Fitting an antibody to a bacterial Lrp/AsnC regulator

An aspartate on a helix, with a glutamate one turn away and hydrophobic residues alongside, marks this site on a bacterial leucine-responsive transcriptional regulator of the Lrp/AsnC family. The binder is an antibody Fv. All structures and effects on binding here are computed predictions, not measurements.

Target: MTNKQITLDETDIRLLNALWNSGRATLAELGKDCGLSAPGVADRLRRLERNGVILGYAPRIGLAAAGFGLTAFVEITLGHPSFREAFLDLAASLPEIRECHHVTGSSDYLLKVVCSGTAHLEELISERLKGCPGVAASRTSVVLSTPKDRPDAPLPDRP

Starting binder: VH: QVQLVQSGAEVKKPGSSVKVSCKASGYEFAFFQLNWVRQAPGQGLEWMGRIFLFARITDYNGKFKGRVTITADKSTSTAYMELSSLRSEDTAVYYCARLRAYKYYFNYWGQGTLVTVSS VL: DIVMTQTPLSLPVTPGEPASISCRSSKSLLDGNGYSKLYWYLQKPGQSPQLLIYQGSNRASGVPDRFSGSGSGTDFTLKISRVEAEDVGVYYCAQGNYYPATFGGGTKVEIK

A model of the two together, with the target as the first chain:
């Protein structure tokens, strides 16, 4: 896989920060924030998209308002490498699993899961995750609150 | 070895239904997705839907909404695709295929089932 | 749904010469890890499709190195450096970044 790493200039960073704050901003509105014309913004956005800096555009969803009142992190340990493909296929297919990370340490995978409540989480863990062949252990940490949720890159903040 | 063996060719009249089977072997059937893809004569490939028994997932391409039913029988490792209210444009070769979901490609395909819809 | 546009639709080739097939996606196919979820399949006459290239540029097992994939994001190319008689068939690009999966219209490669 060939992915270019590019150098972000000051205007790129301002544009990315402006989009984070207002994902439905017009090209003209973004131009005011970045000191560019609307065509100039469009050219920059296309370059950032083409080079993989911008992967897409999506709404940020308030989970509680949308009926998803429980977030948890689930550590998974597989008993043998031969079970990896089936587990990864399951994780990719389950909508409650929002992230799946291959991690270092005592566990193999760290999942971020989003559910409607504890009954939903119990079914997901007990029947679907622990029921998956090769899952030797799981360890669940239920999120009590989320004081910070900023999944984007730690771009420099330019005053 | 992974194998997907489909039922034989069928000739159907418009307005009827067809049910194509796909028998899987060489892997744990319930723990992988099975997808259905069709190919009209001289046309490209078109995804129809999928089933993943363990995850309790069945999904359909919106183009076929209400006409496609995908089921499976774990005990025989067999998936079924039923297409109802057949039209002449449903004449196609129908494939089942196993998706490698985490890399998102179809690495095993059935041999195809020709369904001909003619009056 | 994500539209995949292939060109050309038909590609008559002389054996031993190179061939090139283009595929364009209506949205970027880059995933959160920076890989392009773009796939190339070959359907030889009378056969099921078979995977040639996954994630834009990786050759599947057993695929000769005369096949190469390139491109990123929205624009992708499959190249055959020296076409052989066994390469005839219909080539499809497919995307796997957005549900549902979608395929290009296909490019028929044939010996002229």
């Amino acid at each position: 896989m060939t992915n270019k790493q590019i150098t972000l200039d000051e205007t790129d960073i301002r544009l990315l920060n402006a989009l984070w704050n207002s994902g439905r901003a017009t090209l003209a509105e973004l131009g005011k924030d970045c000191g560019l014309s609307a065509p100039g913004v469009a050219d920059r956005l296309r370059r950032l998209e083409r080079n993989g800096v911008i992967l897409g555009y999506a709404p940020r969803i308030g989970l509680a308002a949308a009926g998803f009142g429980l977030t948890a992190f689930v550590e998974i340990t597989l008993g043998h490498p031969s079970f990896r493909e089936a587990f990864l296929d399951l994780a990719a297919s389950l909508p409650e699993i929002r992230e799946c990370h291959h991690v270092t340490g005592s566990s193999d995978y760290l999942l971020k899961v989003v559910c409607s409540g504890t009954a939903h989480l119990e079914e997901l863990i007990s029947e679907r995750l622990k029921g998956c062949p090769g899952v030797a252990a799981s360890r669940t940490s239920v999120v009590l609150s989320t004081p910070k949720d900023r999944p984007d890159a730690p771009l420099p903040d330019r005053p | 070895q992974v194998q997907l063996v489909q039922s034989g060719a069928e000739v159907k009249k418009p307005g009827s239904s067809v049910k194509v089977s796909c028998k899987a072997s060489g892997y744990e059937f319930a723990f992988f997705q099975l997808n259905w893809v069709r190919q009209a004569p001289g046309q490209g490939l078109e995804w129809m839907g999928r089933i993943f028994l363990f995850a309790r997932i069945t999904d359909y391409n919106g183009k076929f909404k209400g006409r496609v039913t995908i089921t499976a029988d774990k005990s025989t490792s067999t998936a079924y695709m039923e297409l109802s209210s057949l039209r002449s444009e449903d004449t196609a070769v129908y494939y089942c295929a196993r998706l490698r979901a985490y890399k998102y490609y179809f690495n095993y395909w059935g041999q195809g089932t020709l369904v001909t819809v003619s009056s | 749904d994500i539209v995949m546009t292939q060109t050309p639709l038909s590609l008559p080739v002389t054996p031993g010469e190179p061939a090139s097939i283009s595929c364009r996606s209506s949205k970027s196919l880059l995933d959160g890890n920076g890989y392009s979820k773009l796939y190339w399949y070959l359907q030889k006459p009378g056969q099921s499709p078979q995977l040639l290239i996954y994630q834009g540029s990786n050759r599947a097992s057993g695929v000769p190195d005369r096949f190469s994939g390139s491109g990123s994001g929205t624009d992708f190319t499959l190249k055959i450096s020296r076409v052989e008689a066994e390469d005839v068939g219909v080539y499809y690009c497919a995307q796997g970044n957005y549900y549902p999966a979608t395929f290009g219209g296909g490019t028929k490669v044939e010996i002229k």

Heavy-chain residues carry the prefix H:, light-chain residues L:, and target residues none. Numbering is sequential along each chain.

At the start, CDR-H3 lies against that aspartate, Asp89, and against Glu85 and Leu88. CDR-H1 reaches Ala86 and Pro133, while CDR-H2 covers Leu90, Ser93, Gly131 and Cys132 and pairs with Glu123 and Glu127. Each mutant is compared with the parent sequence, meaning the best design so far.

1. Problem: What does H:R100Y/H:Y102T do in CDR-H3? Solution: Predicted binding is sharply reduced, and the parent stays. H:Arg100 forms a salt bridge with Glu85, while H:Tyr102 rests on Glu85 and Leu88 and bonds to Asp89 through its backbone. The mutant cannot be placed reliably. Losing both a charge and a ring there may be responsible.

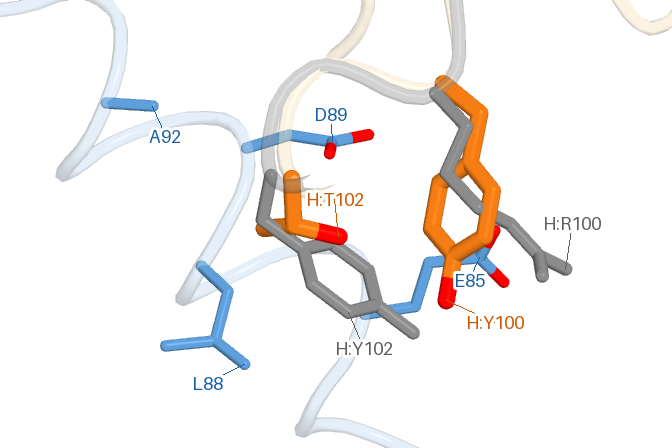
H:R100Y/H:Y102T near Glu85, Leu88 and Asp89, with old side chains gray, new ones orange and target residues blue. The close-ups each come from a single predicted structure, whose polar contacts are dashed; only those that persist from model to model count as bonds in the text.

2. Problem: How does H:F31I/H:A101I/L:Y98N compare? Solution: It is inferior by the score and is dropped. In the parent, H:Phe31 touches Pro133, H:Ala101 sits against Asp89 with a backbone hydrogen bond, and L:Tyr98 has no lasting contact. A branched isoleucine could crowd Asp89, but with no dependable pose, no single mutation can be blamed.

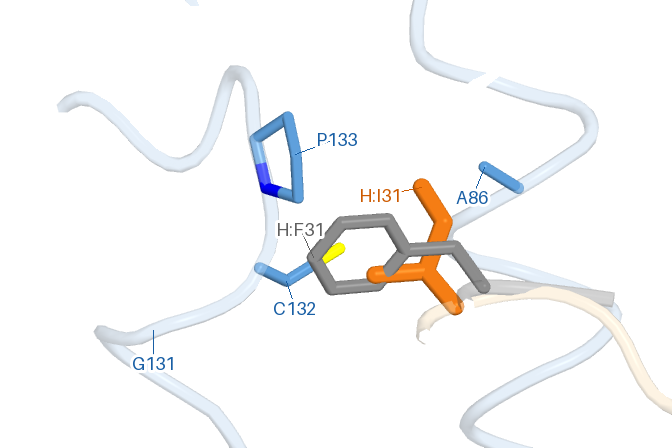
H:F31I near Ala86 and Pro133.

3. Problem: What follows from H:Y102H alone? Solution: Predicted binding is improved, and this becomes the parent. Histidine keeps tyrosine's packing on Glu85 and Leu88 and its backbone bond to Asp89, and adds another hydrogen bond to Asp89. A compact ring that can donate to a carboxylate seems well suited to this acidic helix.

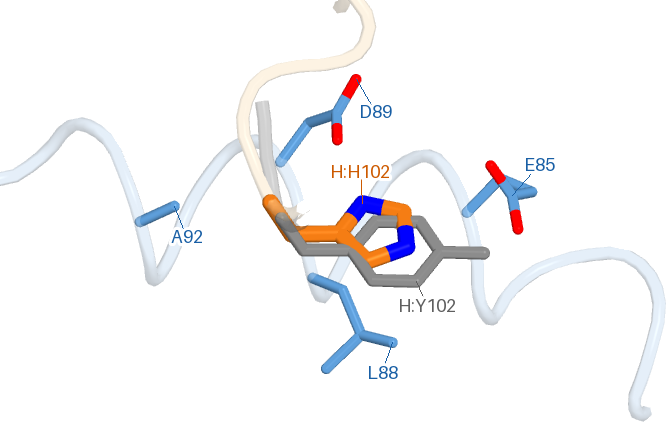
H:Y102H beside Glu85, Leu88 and Asp89.

4. Problem: Where does H:F31Y/H:F54M/H:R100N lead? Solution: The trio is predicted to be very harmful and is discarded. H:Tyr31 still meets Pro133, but H:Met54 keeps only Leu90 and Cys132, giving up Arg128 and Gly131. Neutral H:Asn100 merely grazes the helix. A new H:His102 hydrogen bond to Glu85 apparently cannot offset the lost salt bridge and packing.

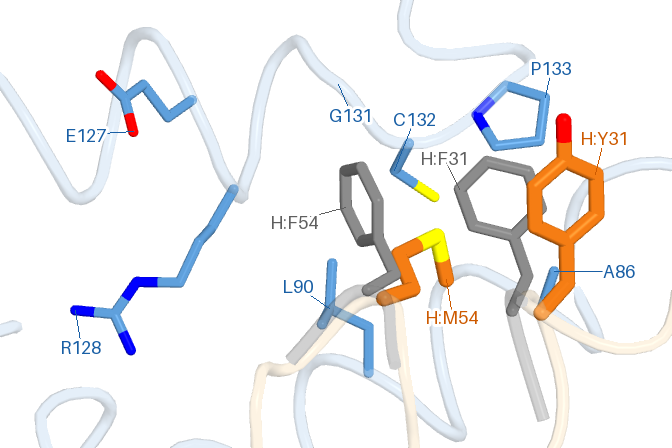
H:F31Y and H:F54M near Leu90, Cys132 and Pro133.

5. Problem: What do the two hydroxyls of H:F32Y/H:F54Y bring? Solution: Predicted binding is essentially unchanged, so the parent stands. H:Tyr54 retains its packing and adds hydrogen bonds to the backbones of Glu127, Arg128, Gly131 and Cys132. H:Tyr32 keeps Ala86 but leaves Glu85 and Asp89. Gain and loss may cancel.

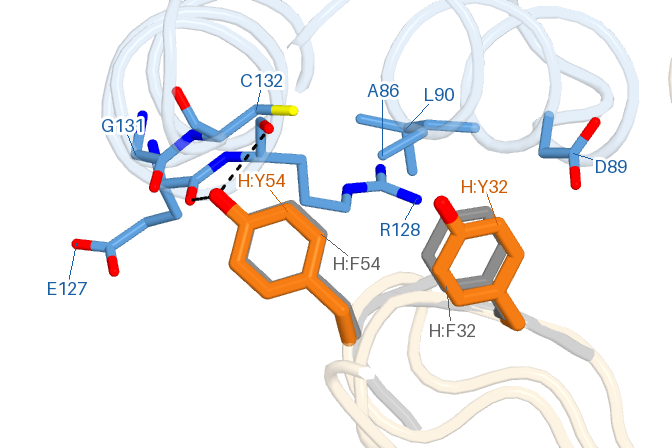
H:F32Y/H:F54Y with Ala86, Asp89, Arg128 and Cys132.

6. Problem: How does H:F31L/L:N33K fare? Solution: Superior by the score, it is the new parent. H:Leu31 touches Ala86 as well as Pro133, both nonpolar partners that suit leucine. In CDR-L1, L:Lys33 gives up a backbone hydrogen bond to Asn3 and only brushes Leu55. The added packing is a plausible cause, though neither mutation is tested alone.

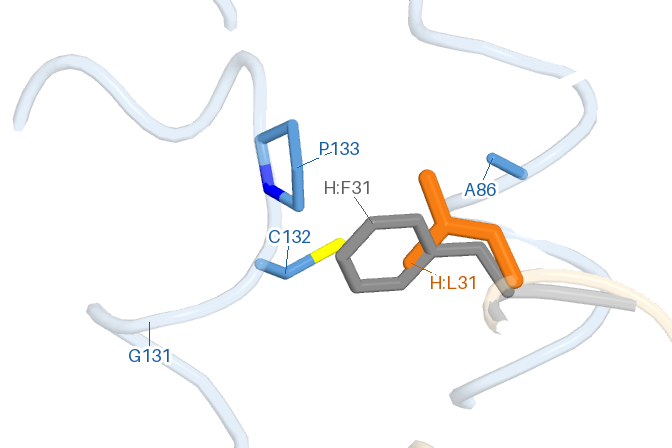
H:F31L near Ala86 and Pro133.

7. Problem: What happens with H:L31N, similar in size but polar? Solution: It is predicted to be harmful, and leucine stays. Asparagine holds on to Pro133 but loses Ala86. This suggests that the spot rewards a hydrophobic side chain reaching both.

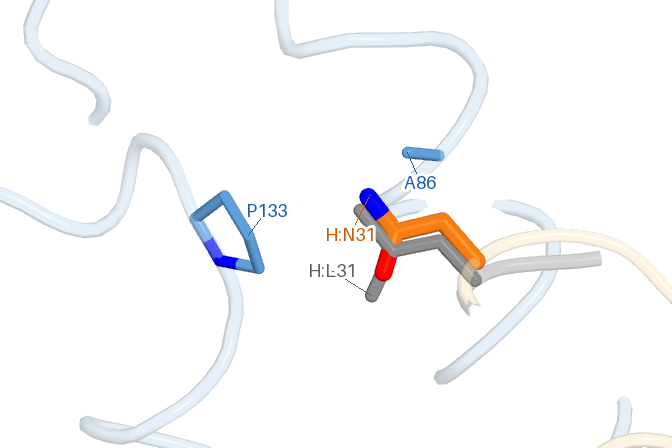
H:L31N with Ala86 and Pro133.

8. Problem: What is the effect of H:R56T/L:G34N? Solution: The pair is far inferior by the score and is set aside. H:Arg56 bridges to Glu123 and Glu127, despite the like charge of nearby Arg128, whereas L:Gly34 hardly reaches Leu55. No reliable pose emerges. Removing the bridges is a likely cause, but replacing a flexible glycine could also matter.

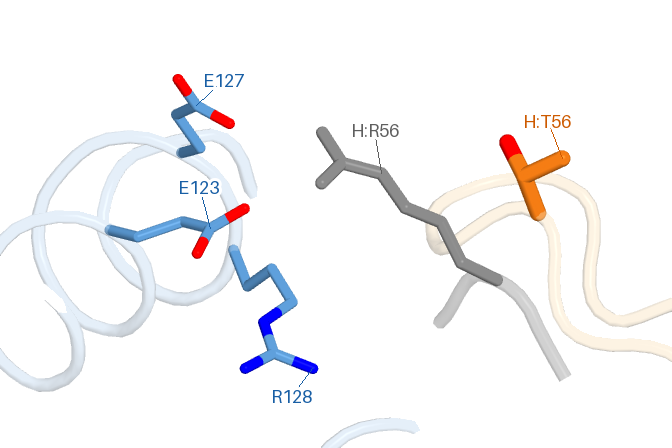
H:R56T near Glu123, Glu127 and Arg128.

9. Problem: And H:R56L by itself? Solution: Predicted binding is greatly reduced, so arginine remains. Leucine forms neither salt bridge and finds no stable contact instead. Attraction to the two glutamates appears to outweigh any repulsion from Arg128.

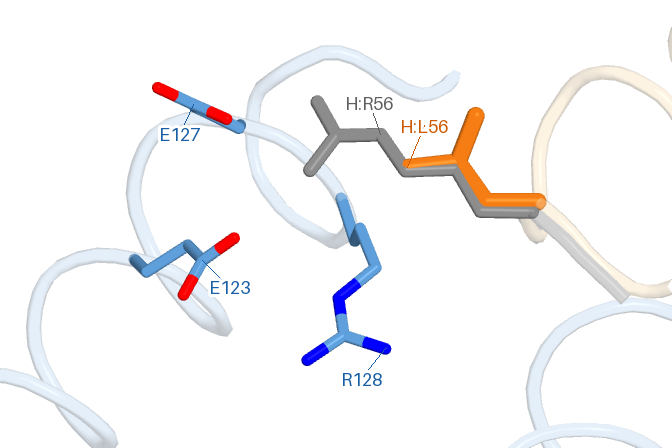
H:R56L near Glu123, Glu127 and Arg128.

10. Problem: What about H:R56K? Solution: It is predicted to be harmless, though no gain, and the parent is kept. Like leucine, lysine makes no persistent contact, so contacts do not explain the difference. Perhaps a positive charge near the glutamates is enough, even without a fixed bridge.

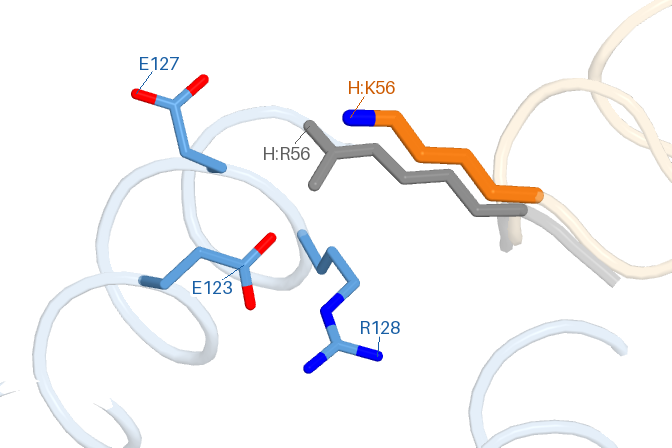
H:R56K near Glu123, Glu127 and Arg128.

11. Problem: How does H:F32Y behave alone? Solution: It is inferior by the score and is not kept. Phenylalanine lies on Glu85, Ala86 and Asp89, but tyrosine holds none of them steadily, although H:Phe54 picks up Pro133. In this parent, the hydroxyl may keep the ring from settling on the helix.

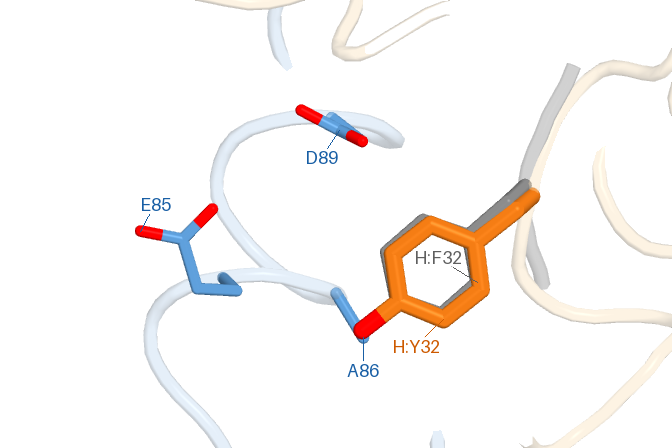
H:F32Y beside Glu85, Ala86 and Asp89.

12. Problem: What does H:A55E do in CDR-H2? Solution: It is predicted to be severely harmful, and alanine stays. The alanine lightly touches Leu90, Leu94 and Arg128, while the mutant has no trustworthy pose. Despite the arginine, a larger, charged side chain probably fits poorly beside two leucines.

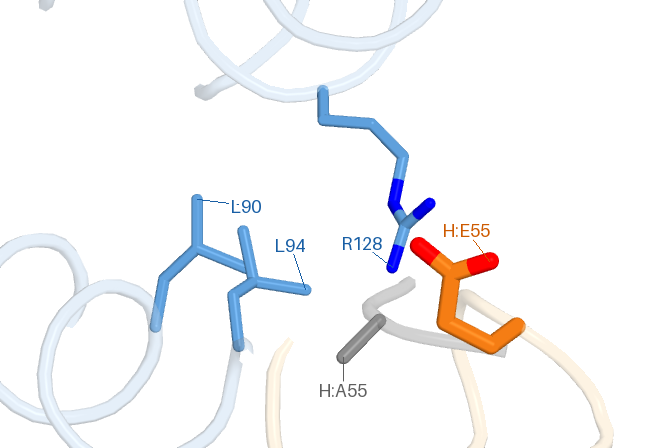
H:A55E laid onto the parent's pose, near Leu90, Leu94 and Arg128.

13. Problem: What comes of H:A101Q in CDR-H3? Solution: Predicted binding is reduced, leaving the parent in place. Glutamine packs on Glu85 and Asp89, but the backbone bond to Asp89 disappears and the binder shifts. New contacts form, including H:Arg50 with Ser93, while H:Leu31 loses Pro133 and H:Phe32 loses Glu85 and Ala86. Alanine's small size likely lets the backbone approach Asp89.

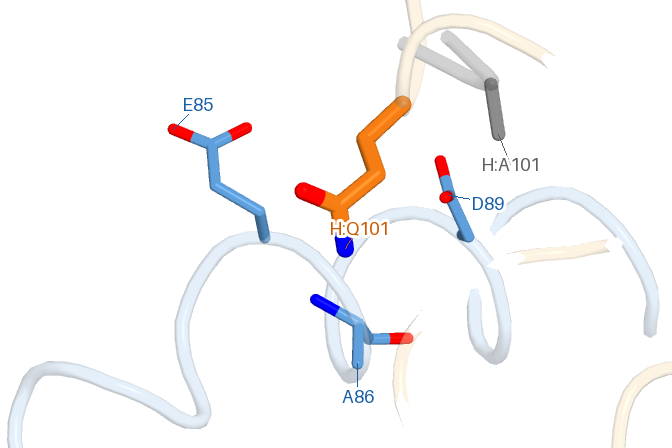
H:A101Q near Glu85, Ala86 and Asp89, with the parent laid onto the new pose.

14. Problem: How does H:F32Y/H:R56K/L:L30I perform? Solution: The combination is predicted to be harmful and is dropped. H:Tyr32 retains only Ala86, H:Lys56 bridges only to Glu127, and H:Phe52 loses Asp89. L:Ile30 adds Gly52 to its Leu55 contact and L:Tyr35 gains Thr2, but these peripheral gains seem not to cover the heavy chain's losses.

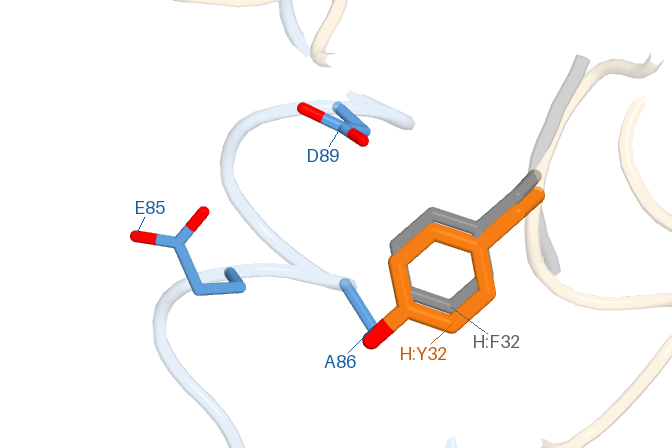
H:F32Y near Glu85, Ala86 and Asp89.

15. Problem: What results from H:F54I/H:L99F/L:L30I? Solution: Predicted binding is improved, and all three are carried forward. The smaller H:Ile54 keeps Gly131 and Cys132 but releases Leu90 and Arg128. H:Arg56 now packs on Glu127 and Arg128 without the close approach of like charges, and H:Arg100 packs on Asp89. H:Phe99 skims Asp89 as leucine did, and L:Ile30 leaves Leu55 to graze Arg50. The benefit may come from neighbors settling better, but no one mutation can claim it.

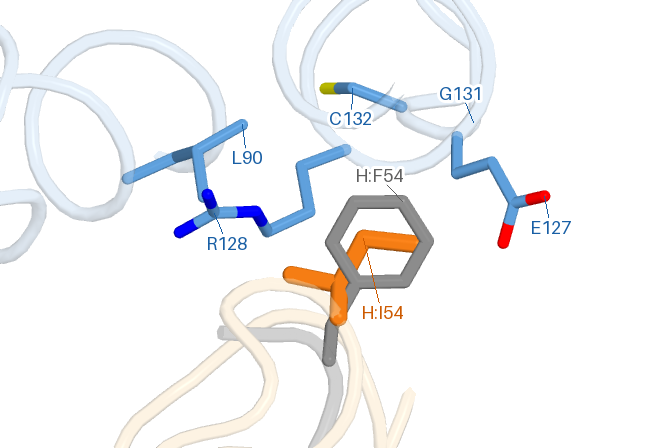
H:F54I near Leu90, Arg128, Gly131 and Cys132.

16. Problem: What does H:F32Y/H:R56K/H:N107D do to this parent? Solution: It is predicted to be helpful and is adopted. H:Tyr32 leaves Glu85 but packs on Ala86 and Asp89 and hydrogen-bonds to the Ala86 backbone. H:Lys56 keeps both salt bridges and the packing on Arg128. H:Asp107, like the asparagine before it, makes no regular contact. Tyrosine and lysine fit differently than before, possibly because their surroundings have changed, though the credit cannot be divided.

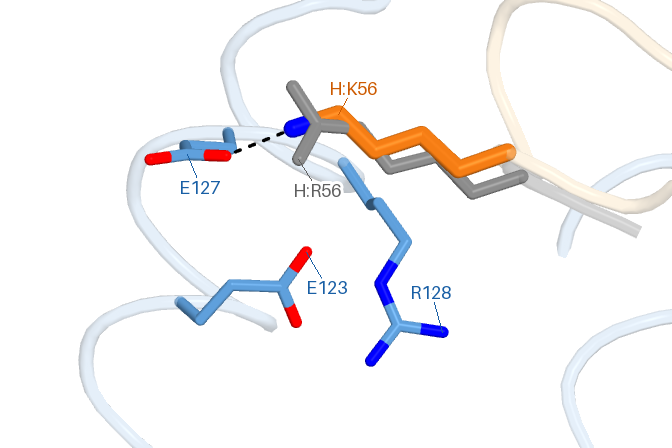
H:R56K with Glu123, Glu127 and Arg128.

This last mutant is the best overall, far superior to the start by the score, with a confidently predicted interface.

Final binder: VH: QVQLVQSGAEVKKPGSSVKVSCKASGYEFALYQLNWVRQAPGQGLEWMGRIFLIAKITDYNGKFKGRVTITADKSTSTAYMELSSLRSEDTAVYYCARFRAHKYYFDYWGQGTLVTVSS VL: DIVMTQTPLSLPVTPGEPASISCRSSKSLIDGKGYSKLYWYLQKPGQSPQLLIYQGSNRASGVPDRFSGSGSGTDFTLKISRVEAEDVGVYYCAQGNYYPATFGGGTKVEIK

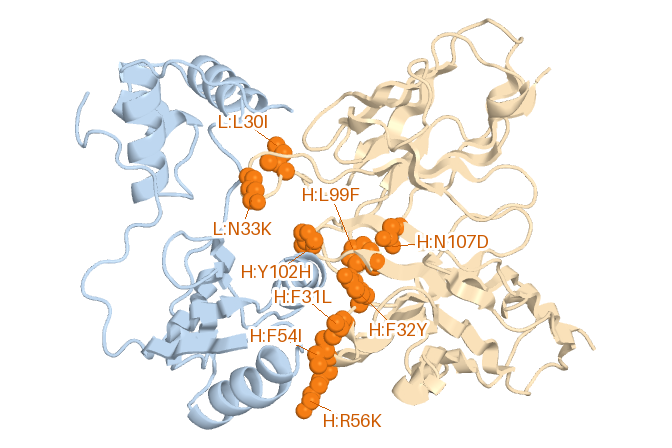
The final complex, with the target pale blue, the binder pale orange and side chains that differ from the start as orange spheres.

The predictions favor a binder that meets the acidic helix at Glu85 and Asp89 with positive charges and hydrogen-bond donors. In the final model, H:Arg100 bridges to both, H:His102 hydrogen-bonds to both, H:Lys103 pairs with Glu85, and small H:Ala101 brings its backbone to Asp89. The second acidic patch, Glu123 and Glu127, calls for arginine or lysine at H:56.

Between these patches, the models prefer hydrophobic packing: H:Leu31 on Ala86 and Pro133, H:Phe52 on Leu90 and Ser93, and H:Ile54 on Gly131 and Cys132. H:32 carries an aromatic ring against the helix, with tyrosine fitting well only in the final background. The predictions argue against losing the charge at H:56 and, less certainly, at H:100, and against asparagine at H:31, glutamate at H:55 or a bulkier side chain at H:101.